An arginine stood out in the binding site on the plasmid stabilization protein, its long, charged side chain rising from a helix between a leucine and a valine. The binder set against this site was a helical miniprotein of 66 residues. All structures and binding effects described here were model predictions, and experiments might show something different.

Target sequence: MTLPVEFSGAAEIDLEAIADYIGQGNPKRALSFTRELVARCKRIAIQPRAFPLRDEFGSGIGAAVHSSYLILYAERNDRLVIERIAQGARDLDGLNR

Starting binder: MNQYERDILKSAMAIADDLEDALELYTGILKDYVEKSSPDLSENEKYYIILKLVLKFIKLYNRMKQ

Here is the predicted structure of the unmutated complex.
């Protein structure tokens, strides 16, 4: 059974900003990125515990990488809530904070 | 968004089991619609139209399924 996927208000804004950014130069890729992201969220919702938790983002927060972006999510009220979609996953191994 | 685009959206939401399925159905129908209704637009222009409608669809789906 797959948890229903919900996007937080912040995650909606994140998605739109990323898709608009990509879409300025490559609308086809922006569309495919958006569709891939939604499919990835469904895969997370099937087995939310299959992916590592990232406690630095808060208790119970999971993280999954997609196309150099980081999807931050939490299981809440029998739903998978996408909390944020962050650019910068490409630099996580060398990132300064 | 025109009435035909809204009708496609409503149909996709009524048929599909989840957001991913609804999005795939909506996108497929929109691609066909844009090809037929706007044959003179460039590929980039067509995809940009589809992208904006898809982003709006995700917002509406998210609100309606809460």
């Amino acid at each position: 059974m797959t948890l229903p996927v919900e996007f937080s208000g912040a995650a909606e804004i994140d998605l739109e900003a990323i898709a608009d950014y990509i879409g300025q130069g490559n609308p086809k890729r922006a569309l495919s990125f958006t569709r891939e992201l939604v499919a990835r969220c469904k895969r997370i919702a099937i087995q939310p515990r299959a992916f590592p938790l990232r406690d630095e983002f808060g208790s119970g927060i999971g993280a999954a990488v997609h196309s150099s972006y980081l999807i931050l999510y939490a299981e809440r009220n029998d739903r998978l809530v996408i909390e944020r979609i962050a650019q910068g996953a490409r630099d996580l191994d060398g990132l300064n904070r | 968004m025109n009435q035909y685009e809204r009708d496609i959206l409503k149909s996709a939401m009524a048929i599909a089991d989840d957001l991913e399925d609804a999005l795939e159905l909506y996108t497929g129908i929109l691609k066909d619609y844009v090809e037929k209704s706007s044959p003179d637009l460039s590929e980039n222009e067509k995809y940009y139209i589809i992208l904006k409608l898809v982003l709006k669809f995700i917002k509406l789906y998210n609100r309606m399924k809460q």

At the start, that arginine, Arg35, formed a salt bridge with Glu24 on the binder's second helix. The same helix covered the target's Val38 and Ala39 and offered acidic side chains to its Lys42. The binder's third helix ran across a nonpolar strip of the target made of Pro27, Leu31, Ala30, Ala19 and Leu15, with salt bridges to Asp20 and Glu16 along the edge. This design served as the first lead.

Trial 1 combined L23F, I58V and Q66R and was predicted to impair binding severely. On the second helix, Phe23 kept the leucine's contact with the target's Arg35 but exchanged Val38 for Thr34. On the third, Val58 touched the target's Phe7 instead of Leu15, while the terminal Arg66 gained a salt bridge to Glu6. The binder's Asp21 also lost its pairing with Lys42. Poorer packing may have outweighed the new charge pair, though no single edit could be blamed.

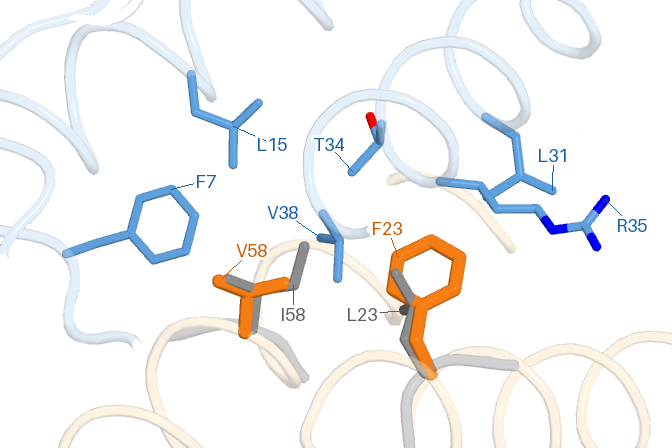
L23F and I58V near target Phe7, Leu15, Thr34, Arg35 and Val38, with old side chains in gray, new ones in orange and target residues in blue. In every panel, a dashed line is a polar contact in that particular model; the description keeps to bonds found in a majority of the models.

Trial 2, N44P, was predicted to be harmless but brought no gain, so the current lead stayed. Both asparagine and proline rested against the target's Pro27. The position lay at the beginning of the third helix, where a proline is usually easier to accommodate than in the middle.

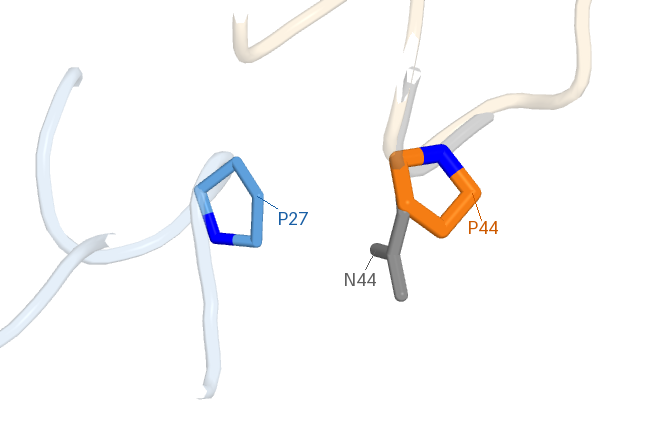
N44P beside target Pro27.

In trial 3, K10L, A14V and E20K together were predicted to improve binding, and all three were carried forward. Positions 10 and 14, on the first helix, had no lasting contact with the target before or after. Lys20 lay against the target's Val38, Ala39 and Lys42 as the glutamate had, but gave up the salt bridge to Lys42. These contacts did not explain the gain.

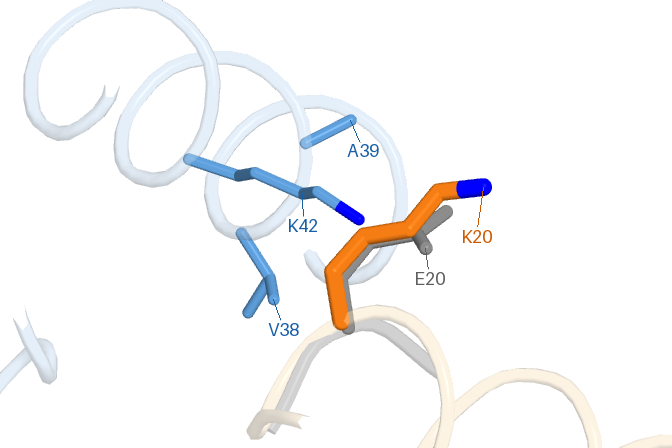
E20K with target Val38, Ala39 and Lys42.

Trial 4 made the single edit L23M, which was predicted to be helpful and joined the current lead. Leu23 had touched the target's Arg35 and Val38, whereas Met23 made no persistent contact, and the binder's Asp18 and Leu19 let go of Lys42 and Val38. The first helix now engaged Arg35, through a salt bridge from Asp7, a hydrogen bond from Ser11 and packing from Leu10. The benefit therefore seemed indirect: flexible methionine may have favored an arrangement that brought the first helix, with its new nonpolar residues, onto the target.

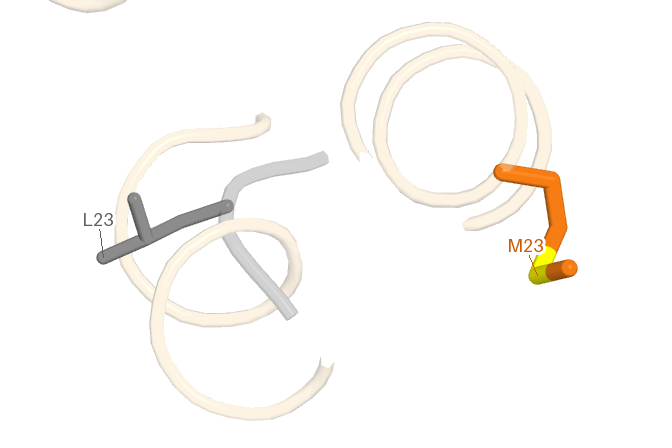
L23M, with the old binder laid onto the new pose and no target residue near enough to draw.

V54Y, in trial 5, was predicted to be very harmful. In the middle of the third helix, Val54 had sat against the target's Leu31, and the tyrosine reached further, to Thr34 and Arg35. The binder's Asp7, Leu10 and Ser11 all lost Arg35, while its Asp18 returned to Lys42. The large ring probably competed with the first helix for room around the arginine.

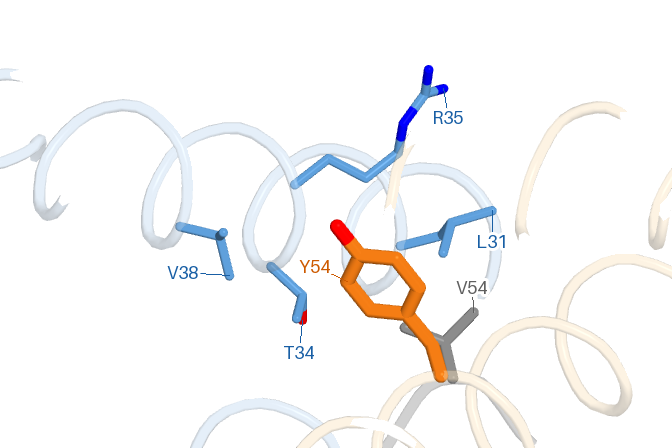
V54Y with target Leu31, Thr34, Arg35 and Val38.

Trial 6 brought together S11A, A16G and D18N, a set predicted to impair binding. Ala11 lacked the hydroxyl that had bonded to the target's Arg35, and Gly16, in the loop after the first helix, lost a backbone hydrogen bond to Lys42. Asn18 picked up a contact with Lys42, but the binder's Asp7, Leu10 and Val14 came away from Arg35. Either the missing hydroxyl or a looser loop could have contributed.

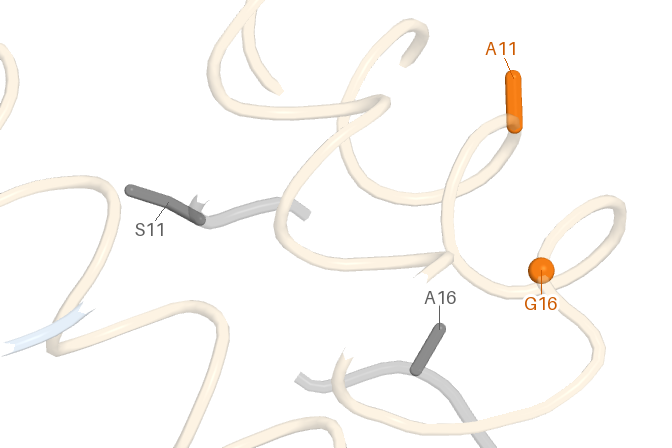
S11A and A16G, with the old binder overlaid on the new pose and no target residue within drawing range.

For trial 7, S11M, I58A and K59R were predicted to leave binding about the same, and they were not kept. Met11 replaced the serine's hydrogen bond with packing across the target's Leu31, Thr34 and Arg35, and the binder's Asp7 lost its salt bridge. Ala58 no longer reached the target's Leu15, while Arg59 preserved the charge pair with Glu16 but left Glu12. The methionine's added nonpolar contact may have offset these losses.

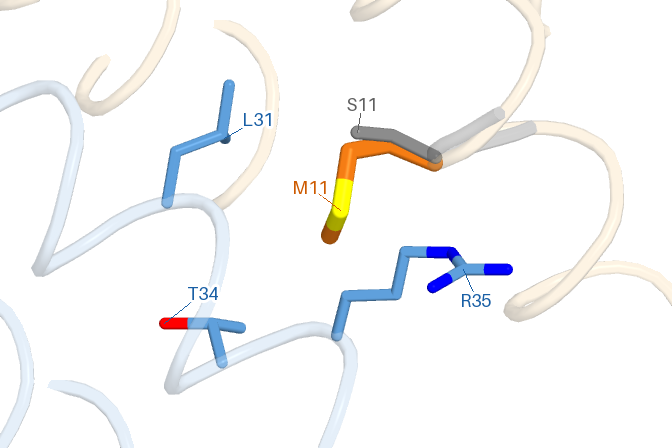
S11M with target Leu31, Thr34 and Arg35.

Trial 8, K52N, was predicted to be harmful. Lys52 on the third helix had formed a salt bridge with the target's Asp20, which the shorter, neutral asparagine only grazed. The binder shifted, and its Asp7, Leu10 and Ser11 lost their hold on Arg35. This suggested that a charge pair at the edge of the interface helped position the whole binder.

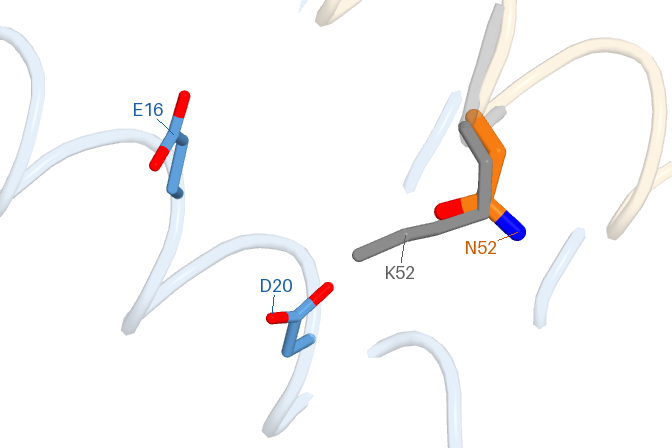
K52N near target Glu16 and Asp20.

The edits of trial 9, D7P, V14L and A16F, were predicted to impair binding greatly. Asp7 had paired with the target's Arg35, Val14 had nestled against Arg35, Val38 and Ala39, and the Ala16 backbone had bonded to Lys42. None of the replacements held a contact, and the binder's Ser11 lost Arg35 too. Proline may have distorted the first helix, or the larger side chains may have fitted poorly.

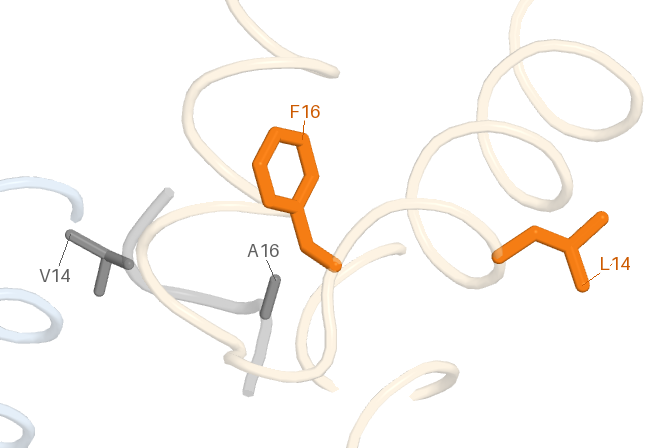
V14L and A16F, with the old binder placed on the new pose and no target residue close enough to show.

Trial 10 tested L55A, and the edit was predicted to be highly harmful. Leu55, central to the third helix, had lain against the target's Glu16 and Ala19. With alanine there, the binder could not be placed reliably on the target. A lone methyl group was probably too small to fill this part of the interface.

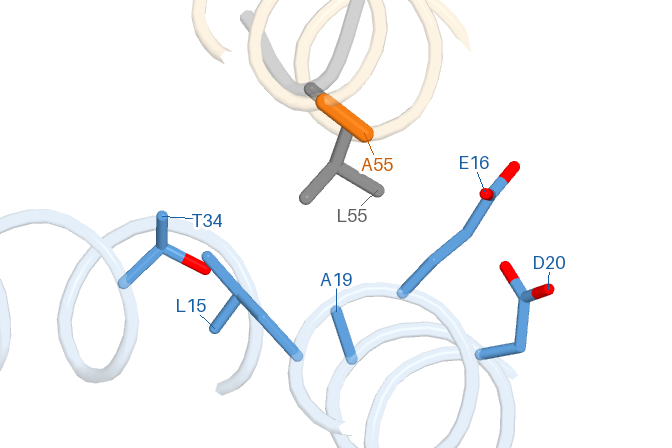
L55A with target Leu15, Glu16, Ala19, Asp20 and Thr34.

In trial 11, Y47W, V54W and Q66Y were predicted to impair binding sharply. Trp47 met the same target residues as the tyrosine, namely Pro27, Lys28 and Leu31, and Trp54 still touched Leu31, but Tyr66 lost Glu6. The binder moved, breaking first-helix contacts with Arg35. Excess bulk at position 54 would fit the earlier V54Y result, although the other two edits could have shared the cost.

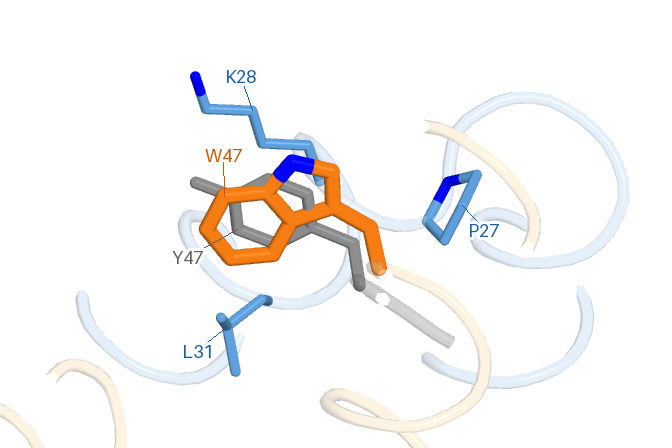
Y47W with target Pro27, Lys28 and Leu31.

V14G, D17W and L55F made up trial 12 and were predicted to be very harmful. Gly14 gave up the valine's packing, and Trp17 merely brushed the target's Lys42, where aspartate had made a salt bridge. Phe55 added the target's Leu15 and Thr34 to its neighbors, yet the pose changed and the first helix lost its grip on Arg35. Wider contact at one position evidently did not ensure a better fit overall.

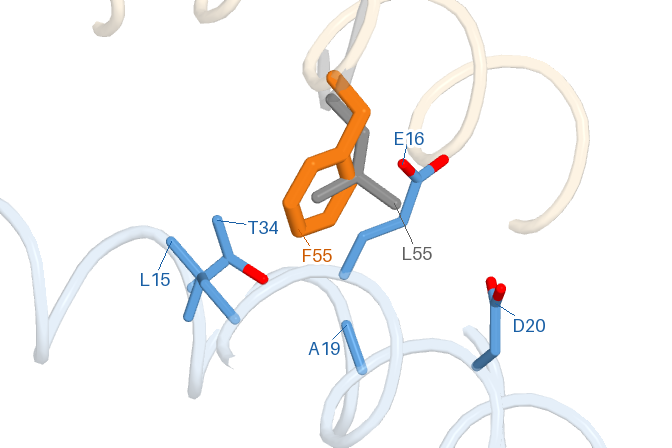
L55F among target Leu15, Glu16, Ala19, Asp20 and Thr34.

Trial 13, A16T, was predicted to make little difference, and the current lead kept its alanine. Threonine made the same hydrogen bond to the target's Lys42. Because that bond came from the binder's backbone, it could plausibly survive a substitution that preserved the shape of the loop.

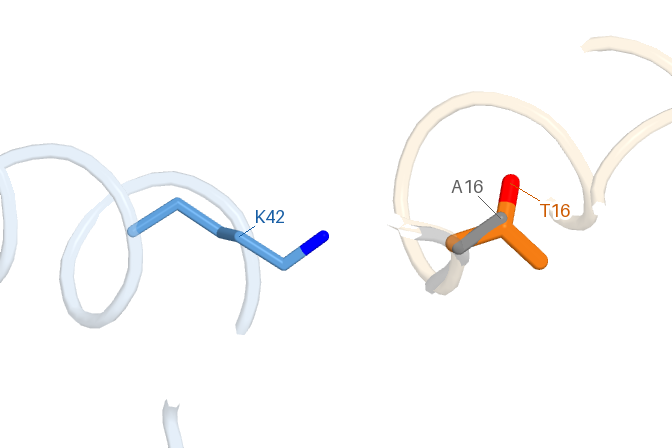
A16T beside target Lys42.

L55V, in trial 14, was predicted to be harmless, though it was not adopted. Valine stayed against the target's Glu16 and lost the leucine's contact with Ala19. Set beside L55A, this suggested that a branched aliphatic side chain supplied enough bulk even when it was a carbon shorter than leucine.

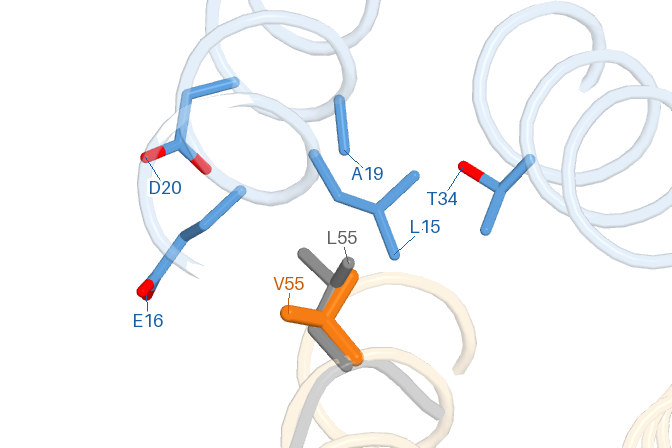
L55V near target Leu15, Glu16, Ala19, Asp20 and Thr34.

Trial 15 introduced N44I, which was predicted to impair binding. Isoleucine still touched the target's Pro27, but the binder settled differently and its Asp7, Leu10 and Ser11 parted from Arg35. The local contact did not explain the result. Since proline had been tolerated, isoleucine may simply have suited the start of the helix less well.

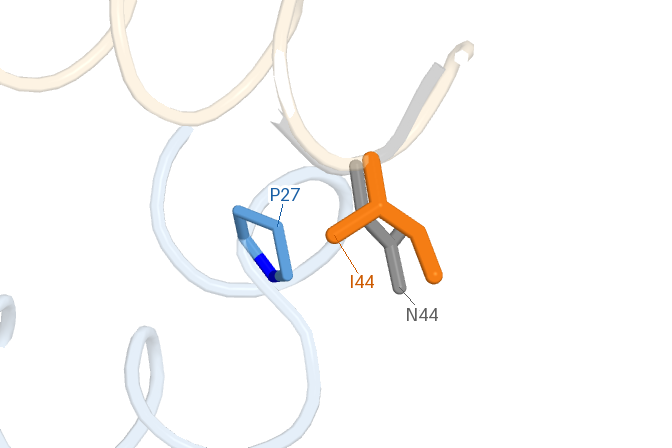
N44I beside target Pro27.

Trial 16 combined D17K, L55D and K59R and was predicted to be severely harmful. No dependable bound structure emerged, so only the old contacts offered clues. Lys17 put a positive charge where aspartate had paired with the target's Lys42, and Asp55 put a negative one where leucine had packed against Glu16 and Ala19. Both looked more suspect than K59R, which had appeared in a harmless combination, but their effects were not separated.

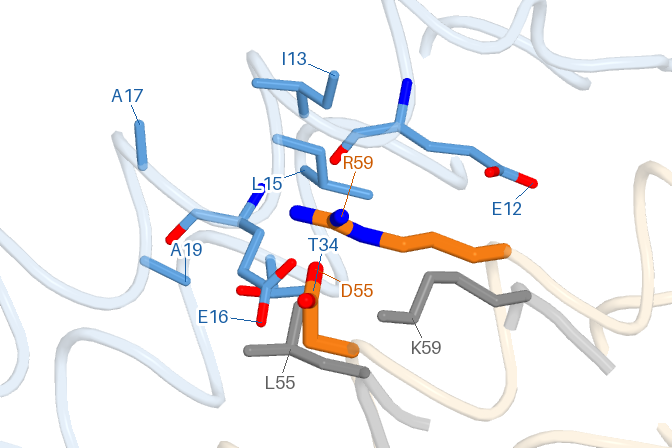
L55D and K59R laid onto the earlier design's pose, near target Glu12, Leu15, Glu16, Ala19 and Thr34.

The best design overall came from trial 4. It carried K10L, A14V, E20K and L23M, had a confidently modelled interface, and was predicted to bind far better than the starting design.

Final binder: MNQYERDILLSAMVIADDLKDAMELYTGILKDYVEKSSPDLSENEKYYIILKLVLKFIKLYNRMKQ

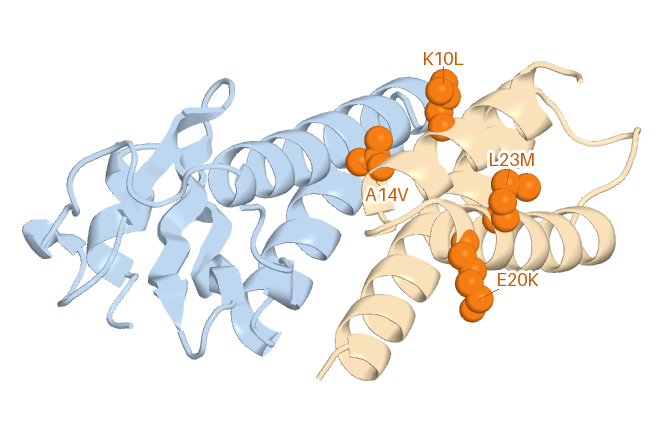
The whole final complex, with the target in pale blue, the binder in pale orange and the side chains that differ from the start as orange spheres.

The predictions favored a binder that laid one helix along the target's nonpolar strip. Binder residues Tyr47, Ile50, Leu51 and Val54 gathered around the target's Leu31, while Leu55 and Ile58 covered Ala19 and Leu15. Side-chain size mattered: position 54 did much better with compact valine than with tyrosine, and position 55 accepted leucine or valine but not alanine. Along the edge, positive side chains at binder positions 52 and 59 matched the target's Asp20 and Glu16, with the more direct evidence for Lys52, and Asn62 hydrogen-bonded to Glu12 and the Phe7 backbone.

Around the target's Arg35, the favored arrangement used the binder's first helix, with nonpolar Leu10 and Val14 beside the polar partners Asp7 and Ser11. Those polar bonds appeared replaceable in a variant where Met11 supplied packing instead. The following loop held the target's Lys42 through its backbone and acidic Asp17. The predictions argued against isoleucine at position 44 and, less certainly because the edits came in groups, against proline or glycine in the first helix, loss of the acid at 17, and an aromatic or charged residue at 55.